The target is a putative bacterial pterin-4-alpha-carbinolamine dehydratase: MTDLARQHCTSLPAGTPPLAIAQWQALQAQLDAAWQVVDGHHLRRAYRLPDFASGLALVNRIGALAEAEDHHPDLLLAWGRVEVTLWTHSVGGLSMNDFILAAHIDRLAP

The starting binder is a nanobody (VHH) of 124 residues: QVQLVESGGGLVQTGDSLRLSCAASGRTDSIFFLGWFRQAPGKERELVAAILILADIAYYADFAKGRFTISRDNAKNMLYLRMSSLKPEDTAVYYCAAALRLGKYNSVELYDYWGQGTQVTVSS

Modelled complex:
Amino acid sequence: MTDLARQHCTSLPAGTPPLAIAQWQALQAQLDAAWQVVDGHHLRRAYRLPDFASGLALVNRIGALAEAEDHHPDLLLAWGRVEVTLWTHSVGGLSMNDFILAAHIDRLAP
Amino acid sequence: QVQLVESGGGLVQTGDSLRLSCAASGRTDSIFFLGWFRQAPGKERELVAAILILADIAYYADFAKGRFTISRDNAKNMLYLRMSSLKPEDTAVYYCAAALRLGKYNSVELYDYWGQGTQVTVSS
Repeated sequence: MTDLARQHCTSLPAGTPPLAIAQWQALQAQLDAAWQVVDGHHLRRAYRLPDFASGLALVNRIGALAEAEDHHPDLLLAWGRVEVTLWTHSVGGLSMNDFILAAHIDRLAP
Repeated sequence: QVQLVESGGGLVQTGDSLRLSCAASGRTDSIFFLGWFRQAPGKERELVAAILILADIAYYADFAKGRFTISRDNAKNMLYLRMSSLKPEDTAVYYCAAALRLGKYNSVELYDYWGQGTQVTVSS
């Protein structure tokens, strides 16, 4: 279990700045290699799946985790594909919560 | 629709280990969380540990991390709490609880079904 996967999402103080490039680069190294940071602003990962039903099952598992952590991604479900996008609206970019949730998502069994 | 029955409580000494068990029956296929809460005299009921069933991920309160382990046996519909390195402040009634809806793992209000509780007393 990664160090991030042992942590849980928390409420962030008002005015919390987005993570700096050195910070999120170090955190990204703890995630599955398929995660990408886009424009220093959000995390994104795509899954290829054999059908729509397996994508829906994955989306439901990610959704349950997001509710448990009270931190929510954008989820795109299409036939054979799921995309997960994480950023923190109150921060205007990446926060620790985005990386924590991504690490939990990496632990979901197929 | 869900029935929960705890067992395994008792009087133990500081430093001892104890395993609590919870038998779940009824509409167990609708459960999103199975967990343990505790309530000490004069305190509010608080999460000890919970399992998010769909994700098969365990959550722990800070006081439980490193000392307590939650696990389940799906075939037997059993939930377990192994408690080690027990301290007098762990003295409480321990409750098994089930949530049939999604939400924040440590919110007492999320859990719709509760067992009767089992007393754990840790002497100094």

The site on the target is mostly helical, taking in Arg6, Asn60, Arg61, Ala64, Leu65, Glu67, Ala68, Glu69, His104 and Arg107, with His8, Cys9, Asp70 and Leu108 in loops. Numbering runs sequentially along each chain, without an antibody scheme. Below, residues belong to the binder unless marked as the target's. All structures and binding changes here are computed predictions, not measurements.

At the start, Phe33 of CDR1 rests on target Ala68. In CDR2, Leu52 covers target Ala64 and Leu65, Leu54 meets target Ala64, and Tyr59 lies against target His8 and Ala68 while hydrogen bonding to target Glu69. In CDR3, Leu102 contacts target Ala64 and Glu67, and Lys104 hydrogen bonds to the backbone of target Glu69. Gly103 and Tyr105 form backbone-to-backbone hydrogen bonds with target Ala68, against which Tyr105 also leans. This binder is the first template, meaning the best design so far, on which replacements are made.

How is the G103H design predicted to bind the target compared with the template? About as well. In CDR3, the backbone hydrogen bond from Gly103 to target Ala68 disappears, and the histidine only grazes target Glu67 and Ala68. Ile57 gains contact with target Leu65, while Tyr59 loses its contact with target Ala68. The gains and losses may roughly cancel, and the template stays as it is.

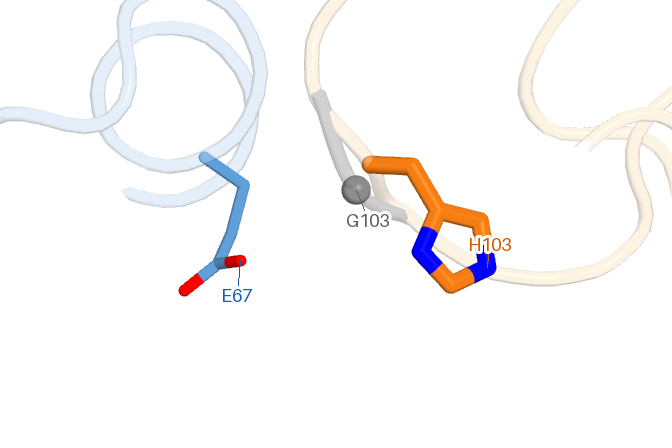
G103H is shown beside target Glu67, with the old side chain gray, the new one orange and the target residue blue. Throughout, dashed lines are the polar contacts of just the one model drawn; the text follows the consensus of the predictions, so the two can differ.

Does Y59M+Y105E compromise predicted binding? Yes, severely, and neither replacement is kept. Both tyrosines lie against target Ala68 in the template, with Tyr59 also reaching target His8 and Glu69. The new design cannot be placed reliably on the target, so any explanation is an inference. Methionine lacks the ring and hydroxyl of tyrosine, and glutamate brings negative charge toward an already acidic stretch.

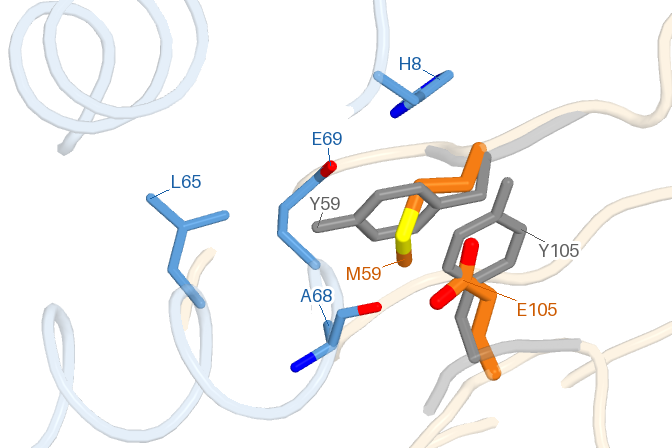
Y59M+Y105E is laid onto the template's pose, with target His8, Leu65, Ala68 and Glu69.

Would the L54Y+G103K design be expected to bind more tightly or more loosely than the template? Far more loosely, so it is set aside. Leu54 had rested on target Ala64 and Gly103 had bonded to the backbone of target Ala68, but no dependable arrangement emerges for their successors. Tyrosine may be too bulky against the helix. Lysine may also contribute, although the earlier histidine shows that position 103 can accept a side chain.

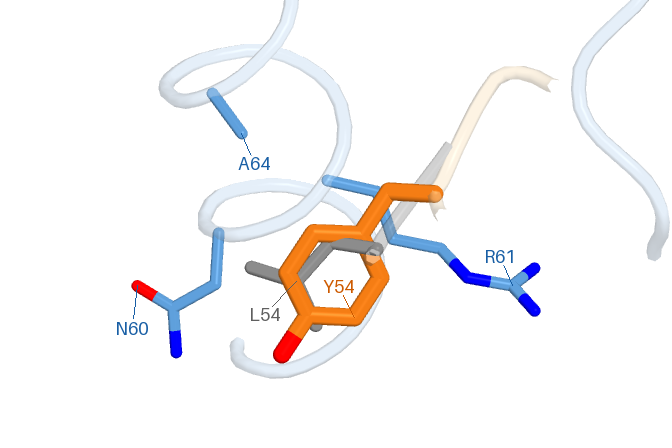
L54Y is shown with target Asn60, Arg61 and Ala64.

Suppose L102R were present: would the nanobody become a poorer binder? Yes, a far poorer one by prediction, and leucine stays. Leu102 in CDR3 fits against target Ala64 and Glu67, whereas the arginine design has no trustworthy bound position. A nearby glutamate might seem to invite a positive charge, but this spot probably needs a nonpolar side chain that fits against the alanine's methyl group.

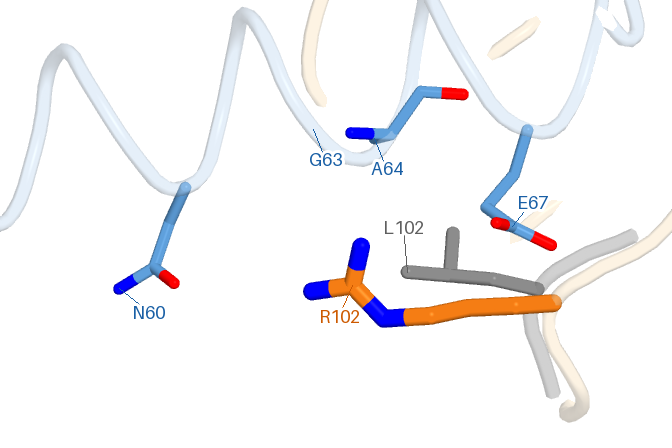
L102R is shown with target Asn60, Gly63, Ala64 and Glu67.

How does the I57F+K104R design compare with the template? It is predicted to bind more tightly and becomes the new template. Ile57 in CDR2 only skimmed target Leu65, His104, Arg107 and Leu108, while Phe57 settles against target Leu65 and His104. Arg104 keeps the lysine's hydrogen bond to the backbone of target Glu69, adds one to the backbone of target Cys9, and forms a salt bridge with target Glu69. The ring plausibly fills space that isoleucine leaves open, and arginine can donate hydrogen bonds in several directions. Either replacement, or both, could account for the gain.

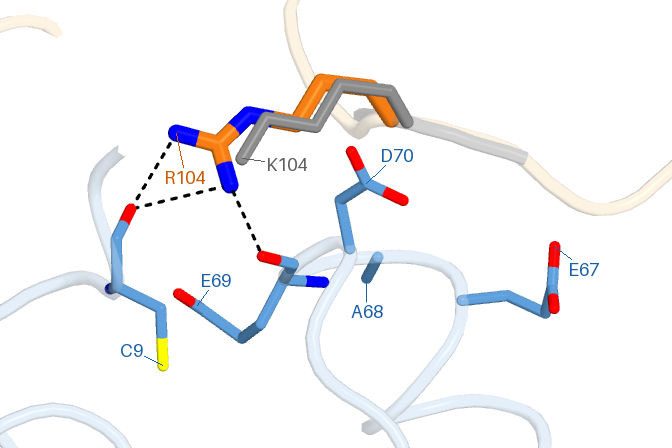
K104R is shown with target Cys9, Glu67, Ala68, Glu69 and Asp70.

Is modelled binding compromised by F57R+R104K? Yes, badly, and the template is unchanged. The design gives up the ring on target Leu65 and His104 and the arginine bonded to target Cys9 and Glu69, and its placement is uncertain. Since the starting binder has a defined interface with Lys104, suspicion falls on Arg57, whose charge may sit poorly by nonpolar target Leu65 and positive target Arg107.

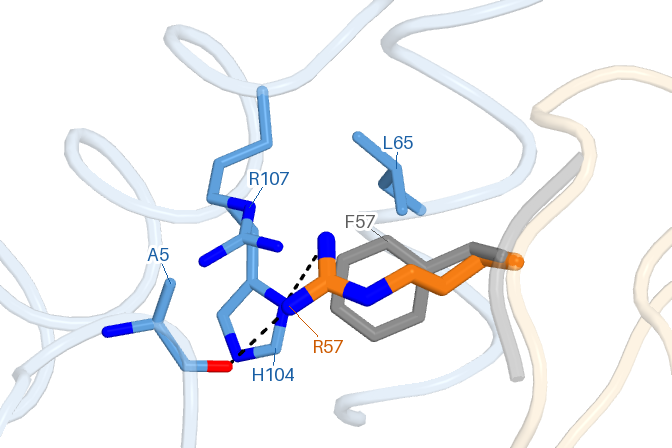
F57R is shown with target Ala5, Leu65, His104 and Arg107.

Does the A55F+Y105Q design hold the target more tightly or more loosely than the template? Much more loosely, according to the prediction, so it is dropped. In the template, Ala55 of CDR2 touches target Leu65, and Tyr105 lies on target His8 and Ala68 and bonds to the latter's backbone. The new contacts cannot be established. Phenylalanine could overfill the space at 55, or glutamine could be a poor substitute for the flat ring at 105.

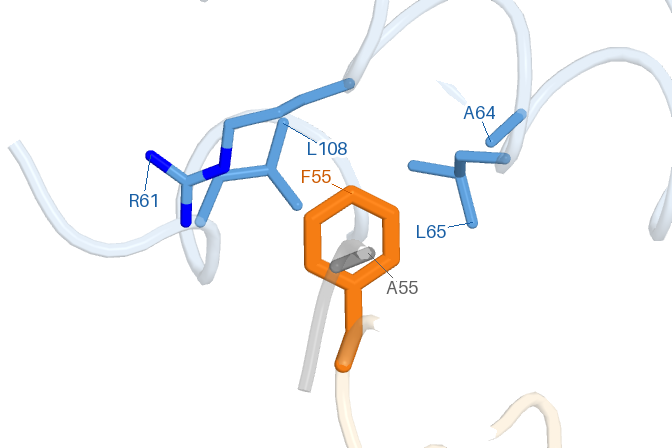
A55F is shown with target Arg61, Ala64, Leu65 and Leu108.

If L54I+N106H were introduced, would this be a poorer binder? No, it is predicted to be a better one, and both replacements enter the template. Leu54 had by now been touching target Asn60, Arg61 and Ala64, and Ile54 keeps only the first two. Position 106 in CDR3 makes no lasting contact with the target as either asparagine or histidine. Elsewhere, Arg104 gains a hydrogen bond to the backbone of target Ala68. The loops may settle differently, but the contacts at the replaced positions do not explain the gain.

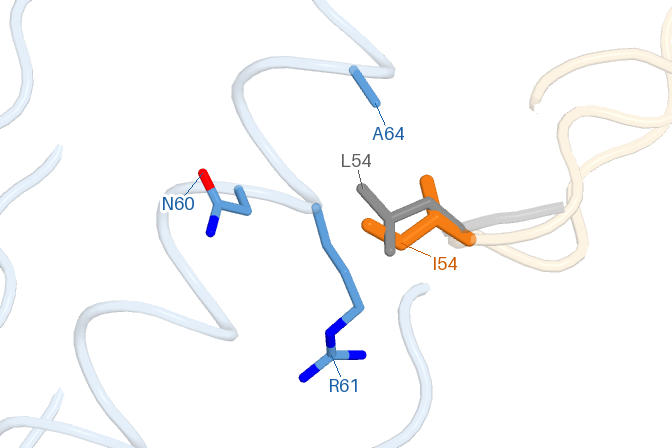
L54I is shown with target Asn60, Arg61 and Ala64.

How does the I54F+L102I design bind relative to the template? Its computed binding is far weaker, and it goes no further. Ile54 had contacted target Asn60 and Arg61, and Leu102 target Ala64 and Glu67, but the new design finds no convincing fit. Both replacements remain hydrophobic, which suggests that shape is at issue: a large ring at 54, branching closer to the backbone at 102, or both.

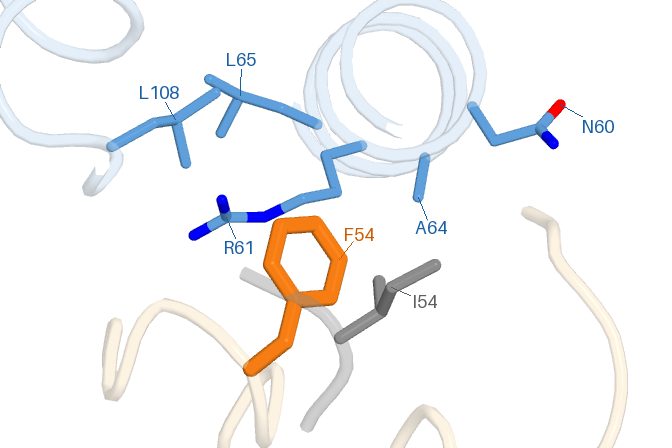
I54F is shown with target Asn60, Arg61, Ala64, Leu65 and Leu108.

Does A55V compromise binding? No, it strengthens predicted binding, and the template now includes it. Where Ala55 touched target Leu65, Val55 reaches target Arg61 and Leu108. Phe57 trades contact with target His104 for target Leu108, Arg104 gains a backbone-to-backbone hydrogen bond with target Glu67, and Tyr105 no longer leans on target Ala68. As the only replacement, valine earns the credit, probably because its added methyl groups fill a modest gap between the target's leucine and the hydrocarbon stem of its arginine.

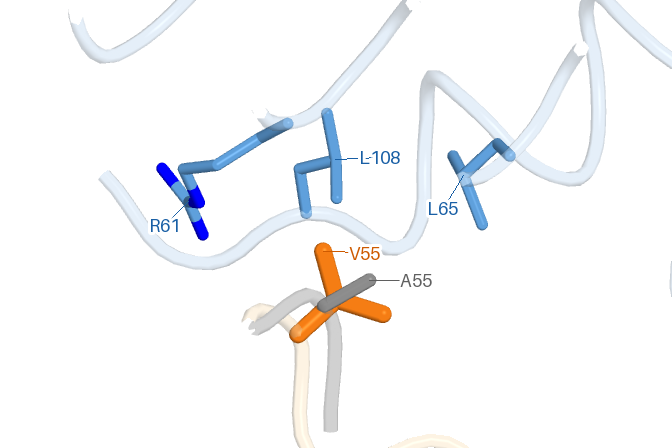
A55V is shown with target Arg61, Leu65 and Leu108.

Is the G103S+Y105H design expected to bind more tightly or more loosely than the template? Far more loosely, so the template stands. At this stage Gly103 only brushes target Glu67 and Ala68, while Tyr105 rests on target His8. No reliable complex is obtained for the new pair. Histidine may cover target His8 less well than the larger tyrosine, or serine may alter the bend of CDR3.

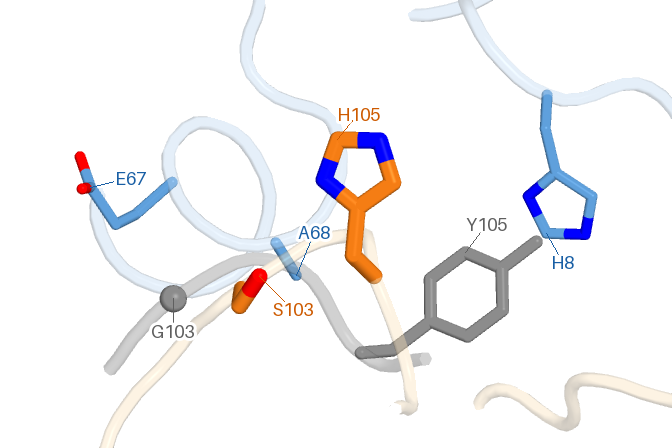
G103S+Y105H is shown with target His8, Glu67 and Ala68.

Suppose the template carried I54V+G103D: would it be a poorer binder? Yes, a much poorer one in the computation, and both replacements are discarded. Ile54 had met target Asn60 and Arg61, with Gly103 lying lightly by target Glu67 and Ala68, and where the new design sits is unresolved. Valine shortens the reach at 54, and aspartate may be repelled by target Glu67, but the two effects cannot be separated.

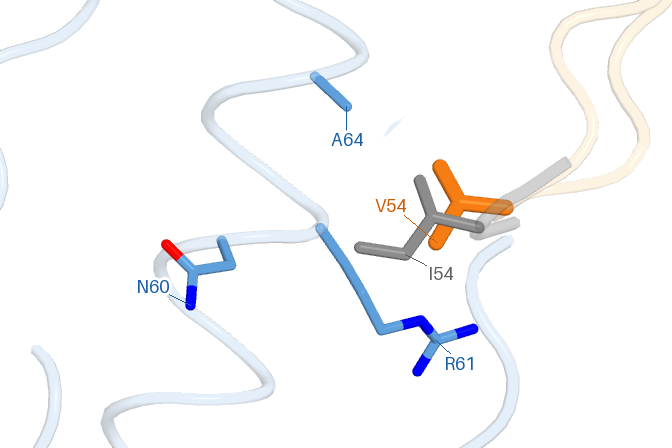
I54V is shown with target Asn60, Arg61 and Ala64.

How well does the F57I+R104Q design bind next to the template? It is predicted to bind far more weakly and is not adopted. Phe57 had pressed against target Leu65, Arg107 and Leu108, whereas Ile57 hardly reaches target Leu65, His104 and Arg107. Arg104 had hydrogen bonded to the backbones of target Cys9, Glu67 and Ala68 and formed a salt bridge with target Glu69, whereas the shorter, neutral Gln104 simply rests on target Asp70. Val55 picks up target Leu65, but Tyr105 leaves target His8. Losses in both loops probably add up.

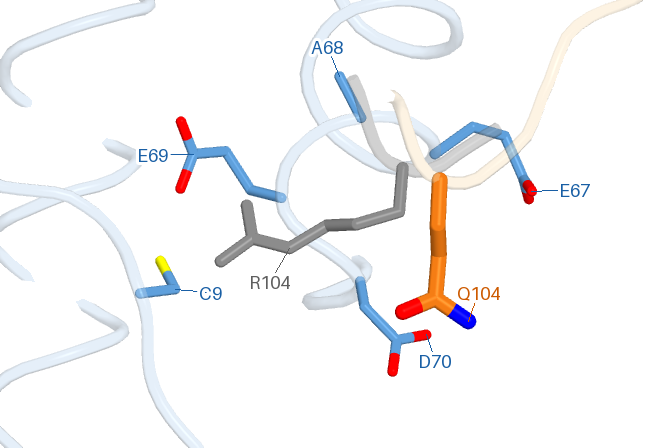
R104Q is shown with target Cys9, Glu67, Ala68, Glu69 and Asp70.

Would F57I+R104K compromise binding? Yes, predicted binding falls steeply, so the template is retained. Ile57 makes only glancing contact with the patch that Phe57 covered. Lys104 forms a salt bridge with target Asp70 in place of arginine's bridge to target Glu69 and its backbone hydrogen bonds, and Tyr105 again loses target His8. Positive charge alone appears unable to reproduce arginine's network, though the missing ring may explain part of the drop.

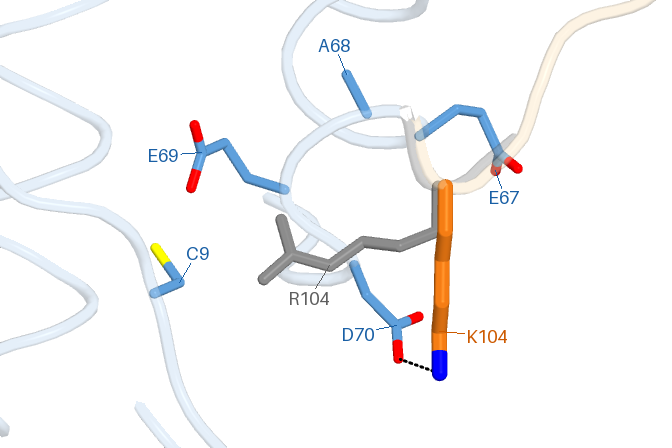
R104K is shown with target Cys9, Glu67, Ala68, Glu69 and Asp70.

Should the F57Y+R104V design bind more tightly or more loosely than the template? Much more loosely, as modelled, and it is left behind. Tyr57 keeps phenylalanine's contacts, adds target His104, and hydrogen bonds to the backbones of target His104 and Leu108. Val104 merely touches target Asp70, with none of arginine's polar interactions. Because position 57 gains contacts, losing arginine is the likelier cause, although tyrosine is not tested alone.

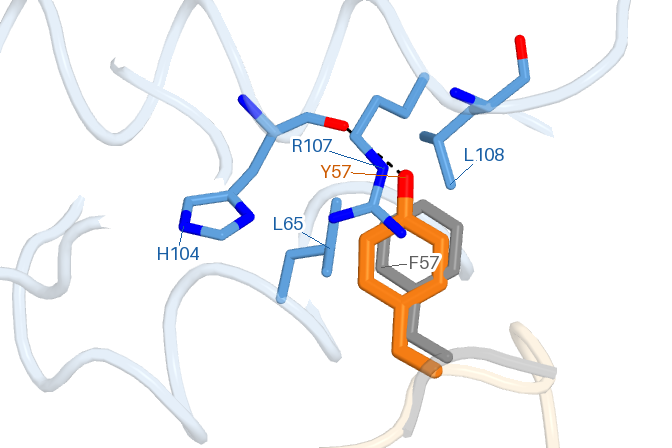
F57Y is shown with target Leu65, His104, Arg107 and Leu108.

With G103F+Y105H in place, would the nanobody be a poorer binder? Yes, it is expected to be far poorer, and neither replacement carries forward. Gly103 had skirted target Glu67 and Ala68 and Tyr105 had met target His8, but the new design yields no credible placement. His105 accompanies a large loss with either serine or phenylalanine at 103, which casts suspicion on it without clearing either partner.

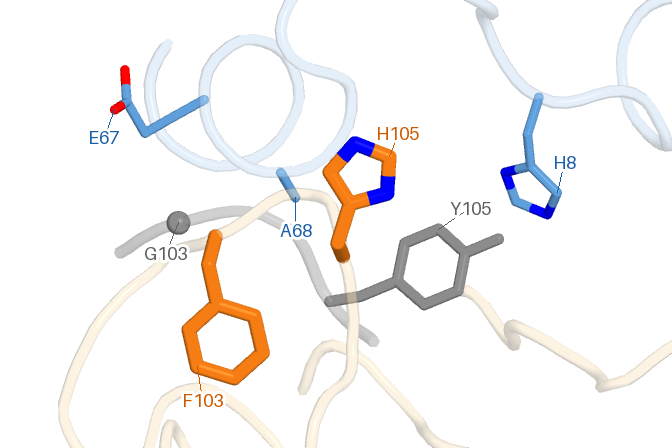
G103F+Y105H is shown with target His8, Glu67 and Ala68.

How does binding of the Y59N+Y105T design compare with that of the template? It is computed to be far weaker, and the template remains. Tyr59 had lain against target His8 and Ala68, with Tyr105 also on target His8. The new contacts are too uncertain to describe, but these small polar side chains probably cannot supply the broad surface of two aromatic rings.

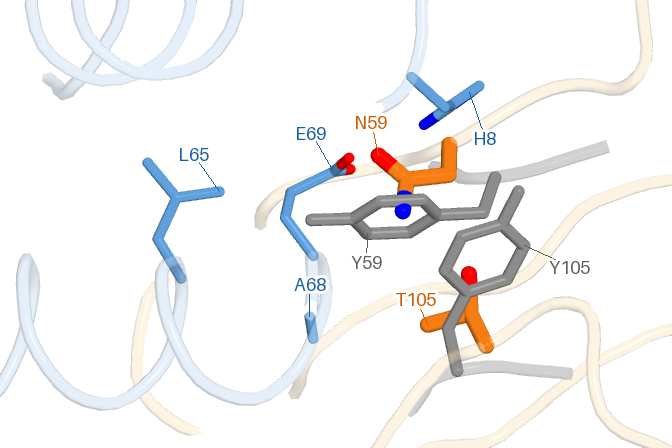
Y59N+Y105T is shown with target His8, Leu65, Ala68 and Glu69.

The best design overall carries L54I+A55V+I57F+K104R+N106H. It is predicted to bind far better than the starting nanobody, with moderate confidence in the modelled interface.

Its sequence is: QVQLVESGGGLVQTGDSLRLSCAASGRTDSIFFLGWFRQAPGKERELVAAILIIVDFAYYADFAKGRFTISRDNAKNMLYLRMSSLKPEDTAVYYCAAALRLGRYHSVELYDYWGQGTQVTVSS

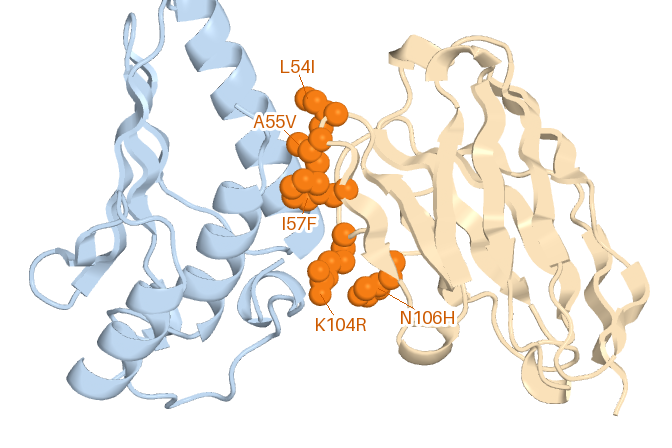
The whole final complex is shown with the target pale blue, the binder pale orange and the side chains that differ from the start as orange spheres.

Against this target, the predictions favor a closely fitted hydrophobic CDR2. Leu52 covers target Ala64 and Leu65, Ile54 meets target Asn60 and Arg61, the compact Val55 reaches target Arg61 and Leu108, and the ring of Phe57 lies on target Leu65, Arg107 and Leu108. In CDR3 they favor leucine at 102, against target Ala64 and Glu67, and arginine at 104, which joins a salt bridge to target Glu69 with hydrogen bonds to the target's backbone. They also favor keeping tyrosines at 59 and 105 beside target His8. His106 comes along with no evident role at the interface.

The predictions argue most directly against arginine at 102 or 57. Less certainly, because these replacements come in pairs, they discourage aromatic bulk at 54 or 55, acidic side chains at 103 or 105, and giving up Arg104 or the rings at 57, 59 and 105. Glycine remains the cautious choice at 103, where histidine fares about the same in the starting binder.